# Fitting a nanobody to a bacterial death domain-containing protein

A glutamate projects from a helix of the target, a bacterial death domain-containing protein, and side chains from all three of the starting nanobody's binding loops gather around it. All structures and changes in binding described here are predictions, not measurements.

Target sequence: MPAVVVANEWVETARLFGDPENVITDALRNYSIEQCQQRINQAVAQITGYKQQYHCDYKHFHRAIQIDESFLTQIEAQNPLWEEDTMEWEYWLEEQQVWLNRLGDILRR

Starting nanobody: EVQLLESGGGLVQAGDSLRLSCAASGRTFSIWLVGWFRQAPGKEREFVAAINWLIDITYYADSVKGRFTISRDNAKNTVYLQMNSLKPEDTAIYYCAAQELAKRGPYSDPRAYAYWGQGTQVTVSS

Predicted structure:
Amino acid sequence: MPAVVVANEWVETARLFGDPENVITDALRNYSIEQCQQRINQAVAQITGYKQQYHCDYKHFHRAIQIDESFLTQIEAQNPLWEEDTMEWEYWLEEQQVWLNRLGDILRR
Amino acid sequence: EVQLLESGGGLVQAGDSLRLSCAASGRTFSIWLVGWFRQAPGKEREFVAAINWLIDITYYADSVKGRFTISRDNAKNTVYLQMNSLKPEDTAIYYCAAQELAKRGPYSDPRAYAYWGQGTQVTVSS
Repeated sequence: MPAVVVANEWVETARLFGDPENVITDALRNYSIEQCQQRINQAVAQITGYKQQYHCDYKHFHRAIQIDESFLTQIEAQNPLWEEDTMEWEYWLEEQQVWLNRLGDILRR
Repeated sequence: EVQLLESGGGLVQAGDSLRLSCAASGRTFSIWLVGWFRQAPGKEREFVAAINWLIDITYYADSVKGRFTISRDNAKNTVYLQMNSLKPEDTAIYYCAAQELAKRGPYSDPRAYAYWGQGTQVTVSS
């Protein structure tokens, strides 16, 4: 396991609040939770934008562009970059799930 | 280090159904796509179906659309290929494969898949 050196002034700052090892560990845990939440929130915002733009969730969109010719025709006319949007919409759904999984791992510690 | 183990192959008659399973183990958090490929004697390995491990979006080769269904059981880390209305031309060794999240490639390209199972034989008699 790799070790990380923490400067003495930060160890002394941590000592103000309790045992330094526990304080530093708790701070890293809380920081990590916040970072995961930020990335989840970013993904949710992007996904919500695509749901509003296309008036459906991705599962319905993915199926409809394959089987509904009138839906695809409308999409091609109104959203000429829809294929790029599809790739980005999938990316954000994947990102949301990745960060939810990582958050879950941290919370179980 | 993802391990994939296929099961469910066998000998069936045309029109029958068969369900293949692919159990994933090891570092399953690193998986992006799980796909099924098949190889008949004397032919190149061909794409059958794939499922996005994270979001359950599916992809199918034209030759199997409407007959095959790919699905996932999250609790068991297992992917299924339900094969209905089987035809003699479906006879092949079926392989389960996985793409890494860190190295995403086309879903239909076998070279994009980092991990492969040993294969399971499906034989459809007329």

Residues are numbered sequentially along each chain, without an antibody numbering scheme. The glutamate is the target's Glu94, met by binder Trp32 from CDR1, Asn52, Leu54 and Ile55 from CDR2, and Arg104 from CDR3. Each candidate is compared with the parent sequence, the best design up to that point.

## R104L

How would binding shift if the binder took on R104L? It would probably weaken sharply. Arg104 in CDR3 forms a salt bridge with the target's Glu94, whereas the leucine candidate has no reliable pose. Leucine cannot pair with a carboxylate, so the lost charge is the likely cause.

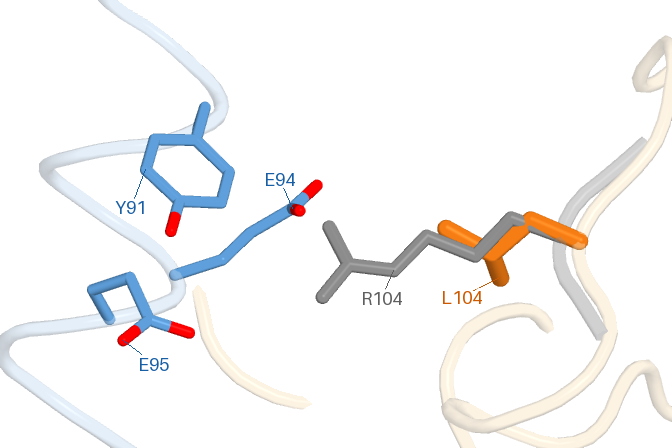
R104L laid onto the parent's pose near target Tyr91, Glu94 and Glu95, with the old side chain gray, the new one orange and target residues blue. Each close-up shows one of several predicted models, with close polar atoms joined by dashes; the text goes by what most predictions agree on, which may be fewer bonds.

## I55L

If the parent sequence acquires I55L, which way does predicted binding move? Steeply downward. Ile55 in CDR2 rests against the target's Leu93 and Glu94; with leucine, the binder cannot be placed confidently. The two side chains are equally large and similarly greasy, which suggests that isoleucine's branch near the backbone matters.

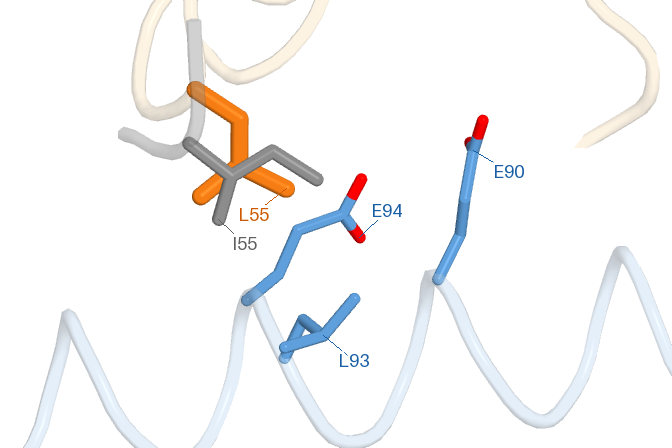
I55L beside target Glu90, Leu93 and Glu94.

## I55S/I57T

Does I55S/I57T make the modelled association less stable? Yes, much less, and no trustworthy pose emerges. In the parent sequence, Ile55 covers target Leu93 and Glu94, while Ile57 lies against target Tyr58, Lys59 and His62. Smaller, polar replacements probably strip CDR2 of nonpolar packing, though either edit could be responsible.

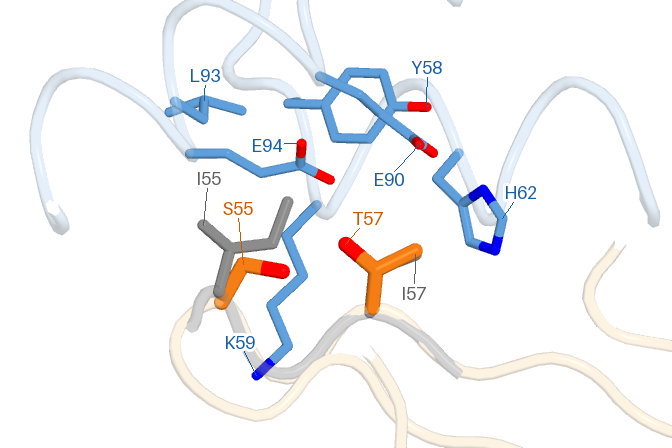
I55S/I57T laid onto the parent's pose, with target Tyr58, His62, Leu93 and Glu94.

## N52I/L54M

Is the N52I/L54M candidate predicted to outperform the parent sequence? No, it falls far short, and its position on the target is uncertain. Binder Asn52 hydrogen-bonds to target Glu94, and Leu54 leans on Glu94 and Gln97. Isoleucine's side chain cannot make that bond, a plausible cost, but the more flexible methionine may also contribute.

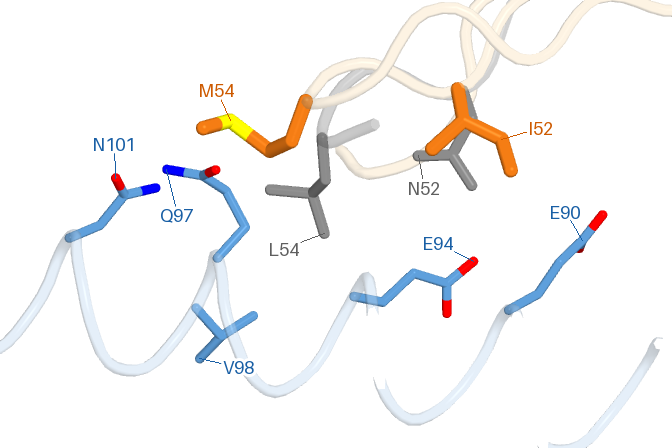
N52I/L54M laid onto the parent's pose near target Glu94, Gln97 and Val98.

## I31L

What would I31L do to binding? It would probably strengthen it. Neither isoleucine nor leucine at this CDR1 position touches the target consistently, so the contacts do not explain the gain. I31L is carried forward.

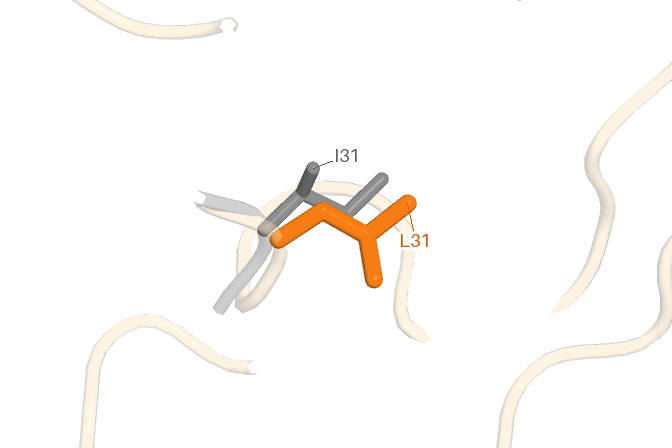
I31L, with no target residue close enough to draw.

## L101Q

Where does binding go if the parent sequence acquires L101Q? Probably nowhere, and the edit is not kept. Leu101 in CDR3 sits against the target's Val98. Glutamine only grazes that valine, while binder Leu54 gains contact with it, perhaps making up the difference.

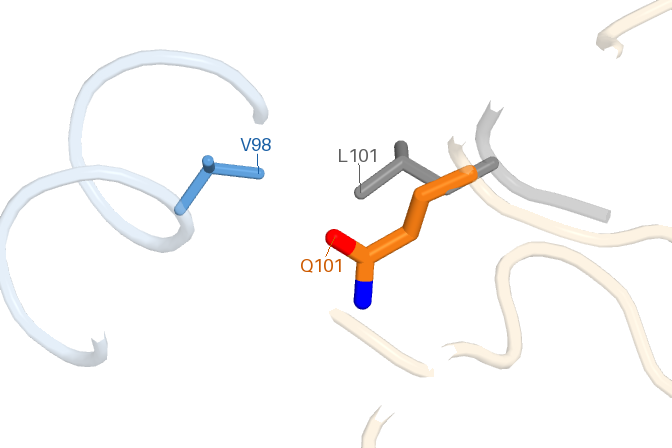
L101Q beside target Val98.

## W32R

Does W32R destabilize the predicted complex? No, it becomes more stable. Trp32 in CDR1 hydrogen-bonds to the target's Glu94 and lies against it. Arginine keeps the packing and forms salt bridges with both Glu90 and Glu94. These acids are a helical turn apart, so one long, positive side chain can reach both, which likely explains the gain. W32R joins the parent sequence.

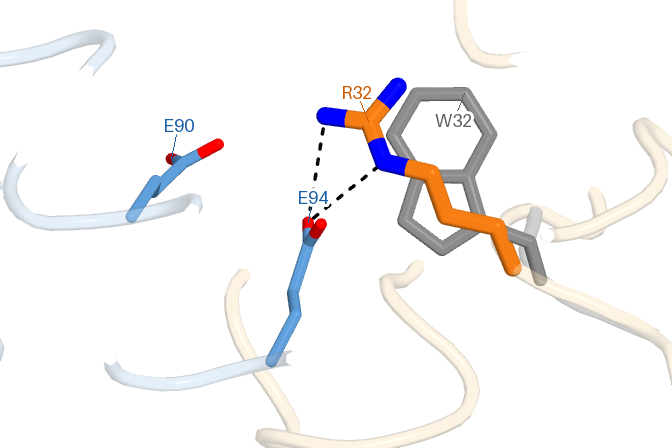
W32R with target Glu90 and Glu94.

## R32T/L54H

Does the R32T/L54H candidate beat the parent sequence in modelled binding? No, it does far worse. Binder Thr32 offers only a hydrogen bond to target Glu94 in place of arginine's salt bridges. His54 touches target Glu94, Gln97 and Val98, as leucine does. In CDR3, Leu101 gains contact with Glu94, but Arg104 loses a salt bridge to target Glu95. Weaker charge pairing seems the likeliest reason, although histidine's share is unknown.

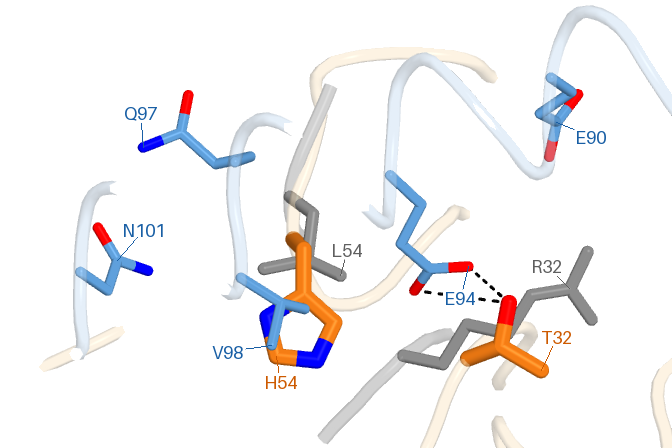
R32T/L54H with target Glu90, Glu94, Gln97 and Val98.

## N52D/Y59H

How would binding respond to N52D/Y59H? It would likely weaken greatly, and no dependable pose is found. Aspartate puts a negative charge where binder Asn52 hydrogen-bonds to target Glu94. Histidine is shorter than binder Tyr59, which lies against target His62 and Glu90 and hydrogen-bonds to the latter. Repulsion, lost reach or both could be at work.

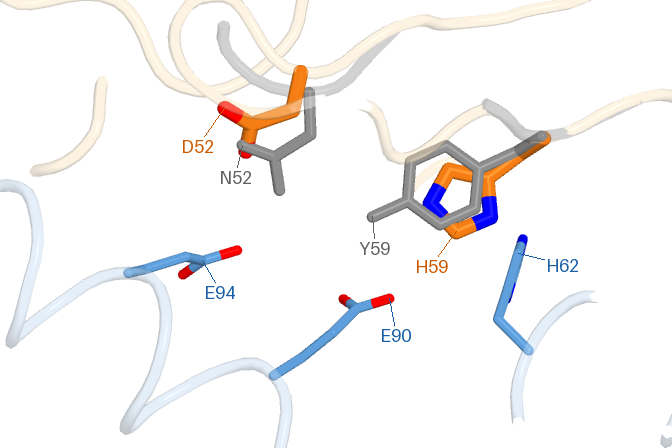
N52D/Y59H laid onto the parent's pose near target His62, Glu90 and Glu94.

## L54I

If the parent sequence acquires L54I, which direction does binding take? Most likely it stays flat. Isoleucine keeps leucine's contacts with target Glu94 and Gln97 but gives up Val98, while neighboring binder Ile55 picks up target Glu90. The exchange appears even, and the parent sequence retains Leu54.

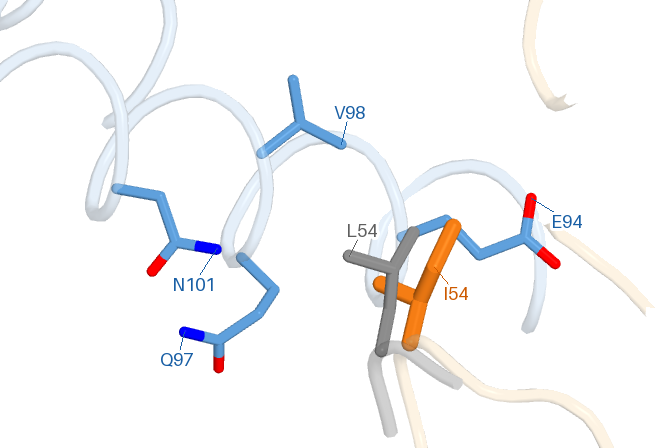
L54I beside target Glu94, Gln97 and Val98.

## R32Y/L54F

Is association expected to be less stable with R32Y/L54F? Yes, by a wide margin, with no convincing pose. Tyrosine cannot reproduce binder Arg32's salt bridges to target Glu90 and Glu94. Phenylalanine may also be too bulky where Leu54 meets target Glu94, Gln97 and Val98. The two effects cannot be separated.

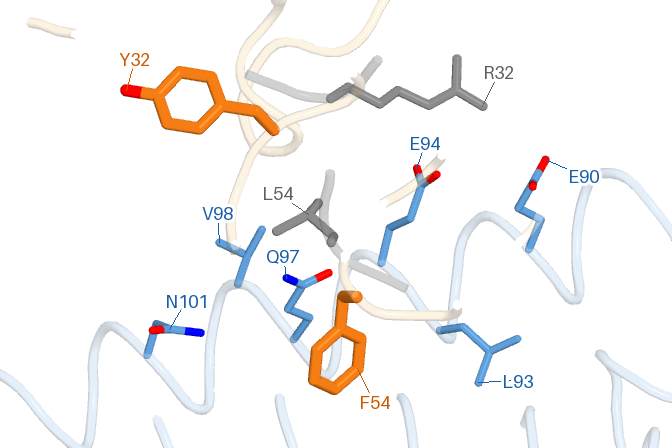
R32Y/L54F with target Glu90, Glu94, Gln97 and Val98.

## K103H

Does the K103H candidate outperform the parent sequence? No, they are predicted to bind alike, so Lys103 stays. Neither side chain at this CDR3 position makes lasting contact with the target. A positive charge without a partner apparently adds little, even near an acidic site.

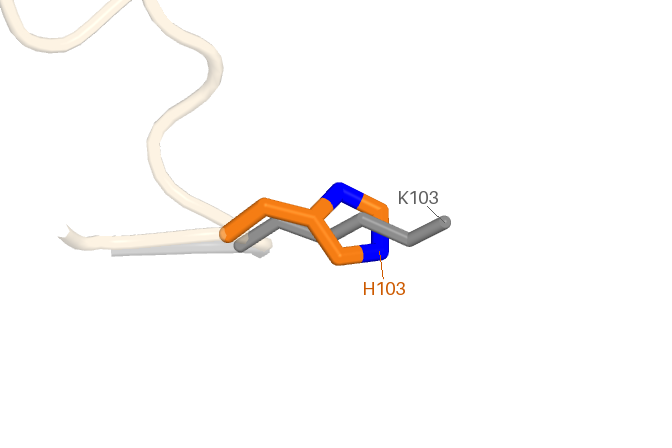
K103H, with no target residue near enough to show.

## W53V/L54I

How would binding change if the binder took on W53V/L54I? It would probably strengthen. CDR2 position 53 has no persistent target contact as tryptophan or valine. Ile54 again keeps target Glu94 and Gln97 and releases Val98, while binder Ile55 gains target Glu90. Since L54I alone makes no clear difference, the gain seems to need W53V, by itself or in combination, though the contacts do not show why. Both edits enter the parent sequence.

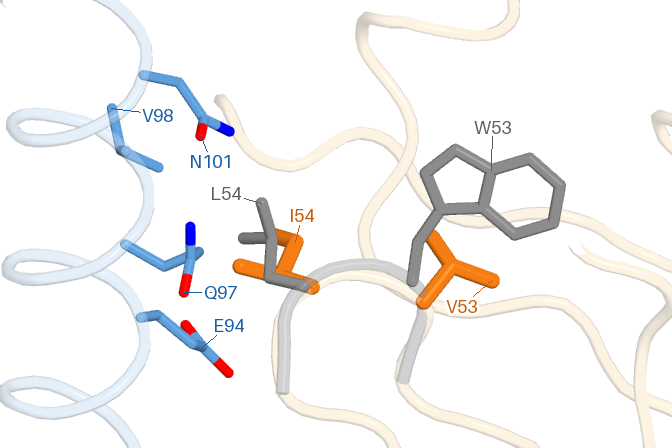
W53V/L54I near target Glu94, Gln97 and Val98.

## T58E/Y107R

Which way does binding move if the parent sequence acquires T58E/Y107R? Probably neither way, and the pair is not adopted. Binder position 58 hydrogen-bonds to target His62 through its backbone, which glutamate does just as threonine does. Position 107 in CDR3 makes no regular target contact before or after.

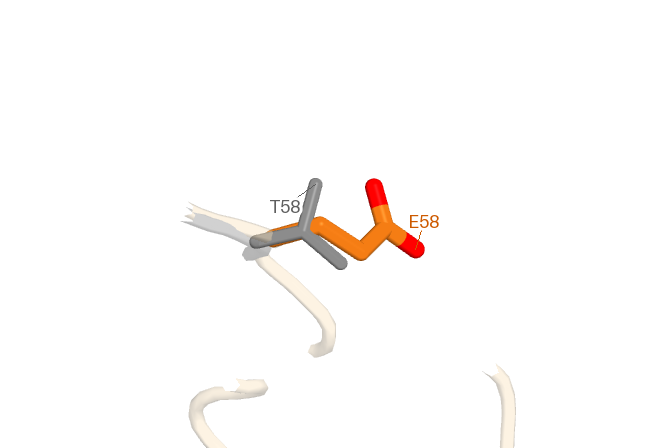
T58E, with no target residue drawn nearby.

## R32T/N52D

Does R32T/N52D make the computed association less stable? Yes, far less, and the binder has no credible placement. Threonine removes binder Arg32's salt bridges to target Glu90 and Glu94, while aspartate turns Asn52, a hydrogen-bond partner of Glu94, into an acid. Both make the binder more negative opposite an acidic helix, a likely source of the loss.

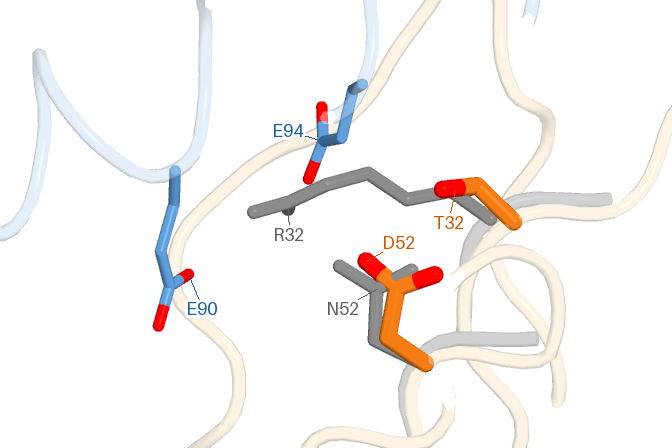
R32T/N52D laid onto the parent's pose near target Glu90 and Glu94.

## Y59K

Is the Y59K candidate expected to bind better than the parent sequence? No, it underperforms. Lysine in CDR2 still touches target His62 but loses tyrosine's packing and hydrogen bond with target Glu90. Binder Tyr107 takes up both interactions with Glu90, apparently without fully compensating. Here a ring with a hydroxyl seems to fit better than another positive charge.

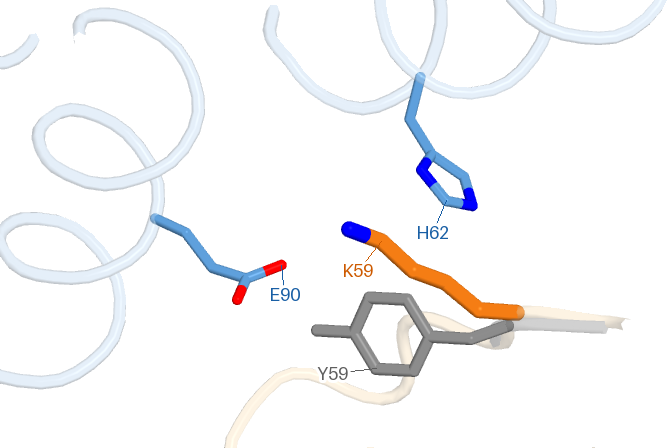
Y59K with target His62 and Glu90.

## R32E/L101P

What would happen to binding with R32E/L101P? It would likely weaken severely. Binder Glu32 replaces arginine's salt bridges with a negative charge close to target Glu94. Pro101 loses leucine's faint contacts with target Glu94 and Val98, and binder Arg104 lets go of target Tyr91 and Glu95. Charge repulsion is a natural explanation, but proline may also reshape CDR3.

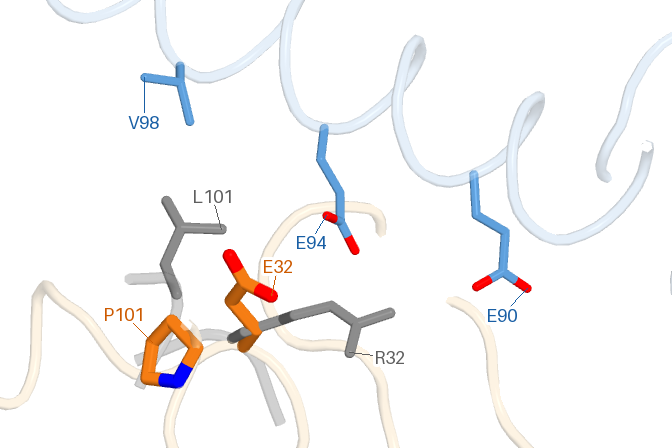
R32E/L101P near target Glu90, Glu94 and Val98.

## I54L/R104S

If the parent sequence acquires I54L/R104S, where does binding head? Downward, most likely. Leu54 touches target Glu94 and Gln97 just as isoleucine does. Ser104, however, has no stable contact, whereas arginine lies against target Tyr91 and forms salt bridges with Glu94 and Glu95. Leucine and isoleucine perform alike at position 54 in an earlier parent, so losing Arg104 is the probable cause.

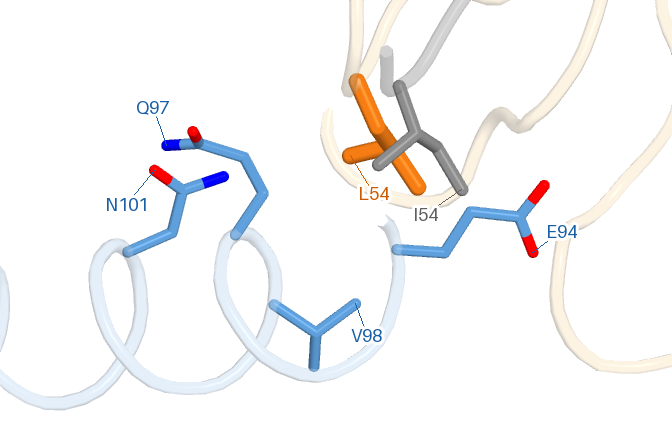
I54L beside target Glu94, Gln97 and Val98.

## The resulting design

The best design carries I31L/W32R/W53V/L54I. Its modelled interface is confident, and it is predicted to bind far better than the starting nanobody.

Final sequence: EVQLLESGGGLVQAGDSLRLSCAASGRTFSLRLVGWFRQAPGKEREFVAAINVIIDITYYADSVKGRFTISRDNAKNTVYLQMNSLKPEDTAIYYCAAQELAKRGPYSDPRAYAYWGQGTQVTVSS

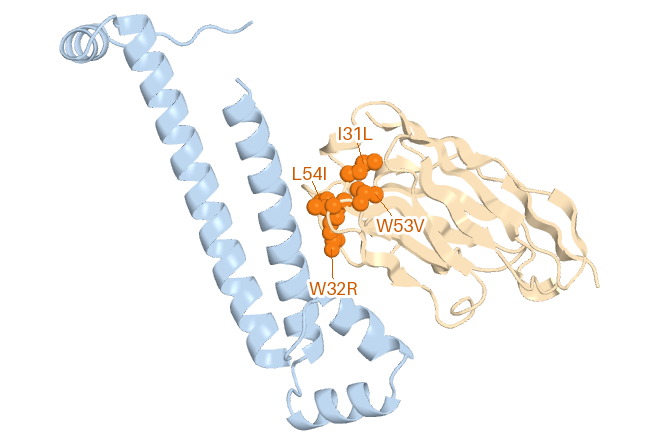
The whole final complex, with the target pale blue, the binder pale orange and side chains that differ from the start as orange spheres.

## What this target wants from a binder

The predictions favor positive charge aimed directly at the target's acidic helix: binder Arg32 pairing with Glu90 and Glu94, and Arg104 with Glu94 and Glu95. Binder Asn52 adds a neutral hydrogen-bond partner for Glu94, although it is never edited alone.

Around these, the models favor close packing from CDR2. That means leucine or isoleucine at 54, isoleucine at 55 against target Leu93, and tyrosine at 59 against target His62 and Glu90. Binder Ile57 covers target Tyr58 and His62, while position 58 contributes through its backbone. Leu31 and Val53 accompany predicted gains without steady target contact, and positions 58, 101, 103 and 107 tolerate some change.

The predictions argue against removing either arginine, placing acids opposite Glu94, and replacing Ile55 or Tyr59, even with a residue that looks suitable on chemistry alone.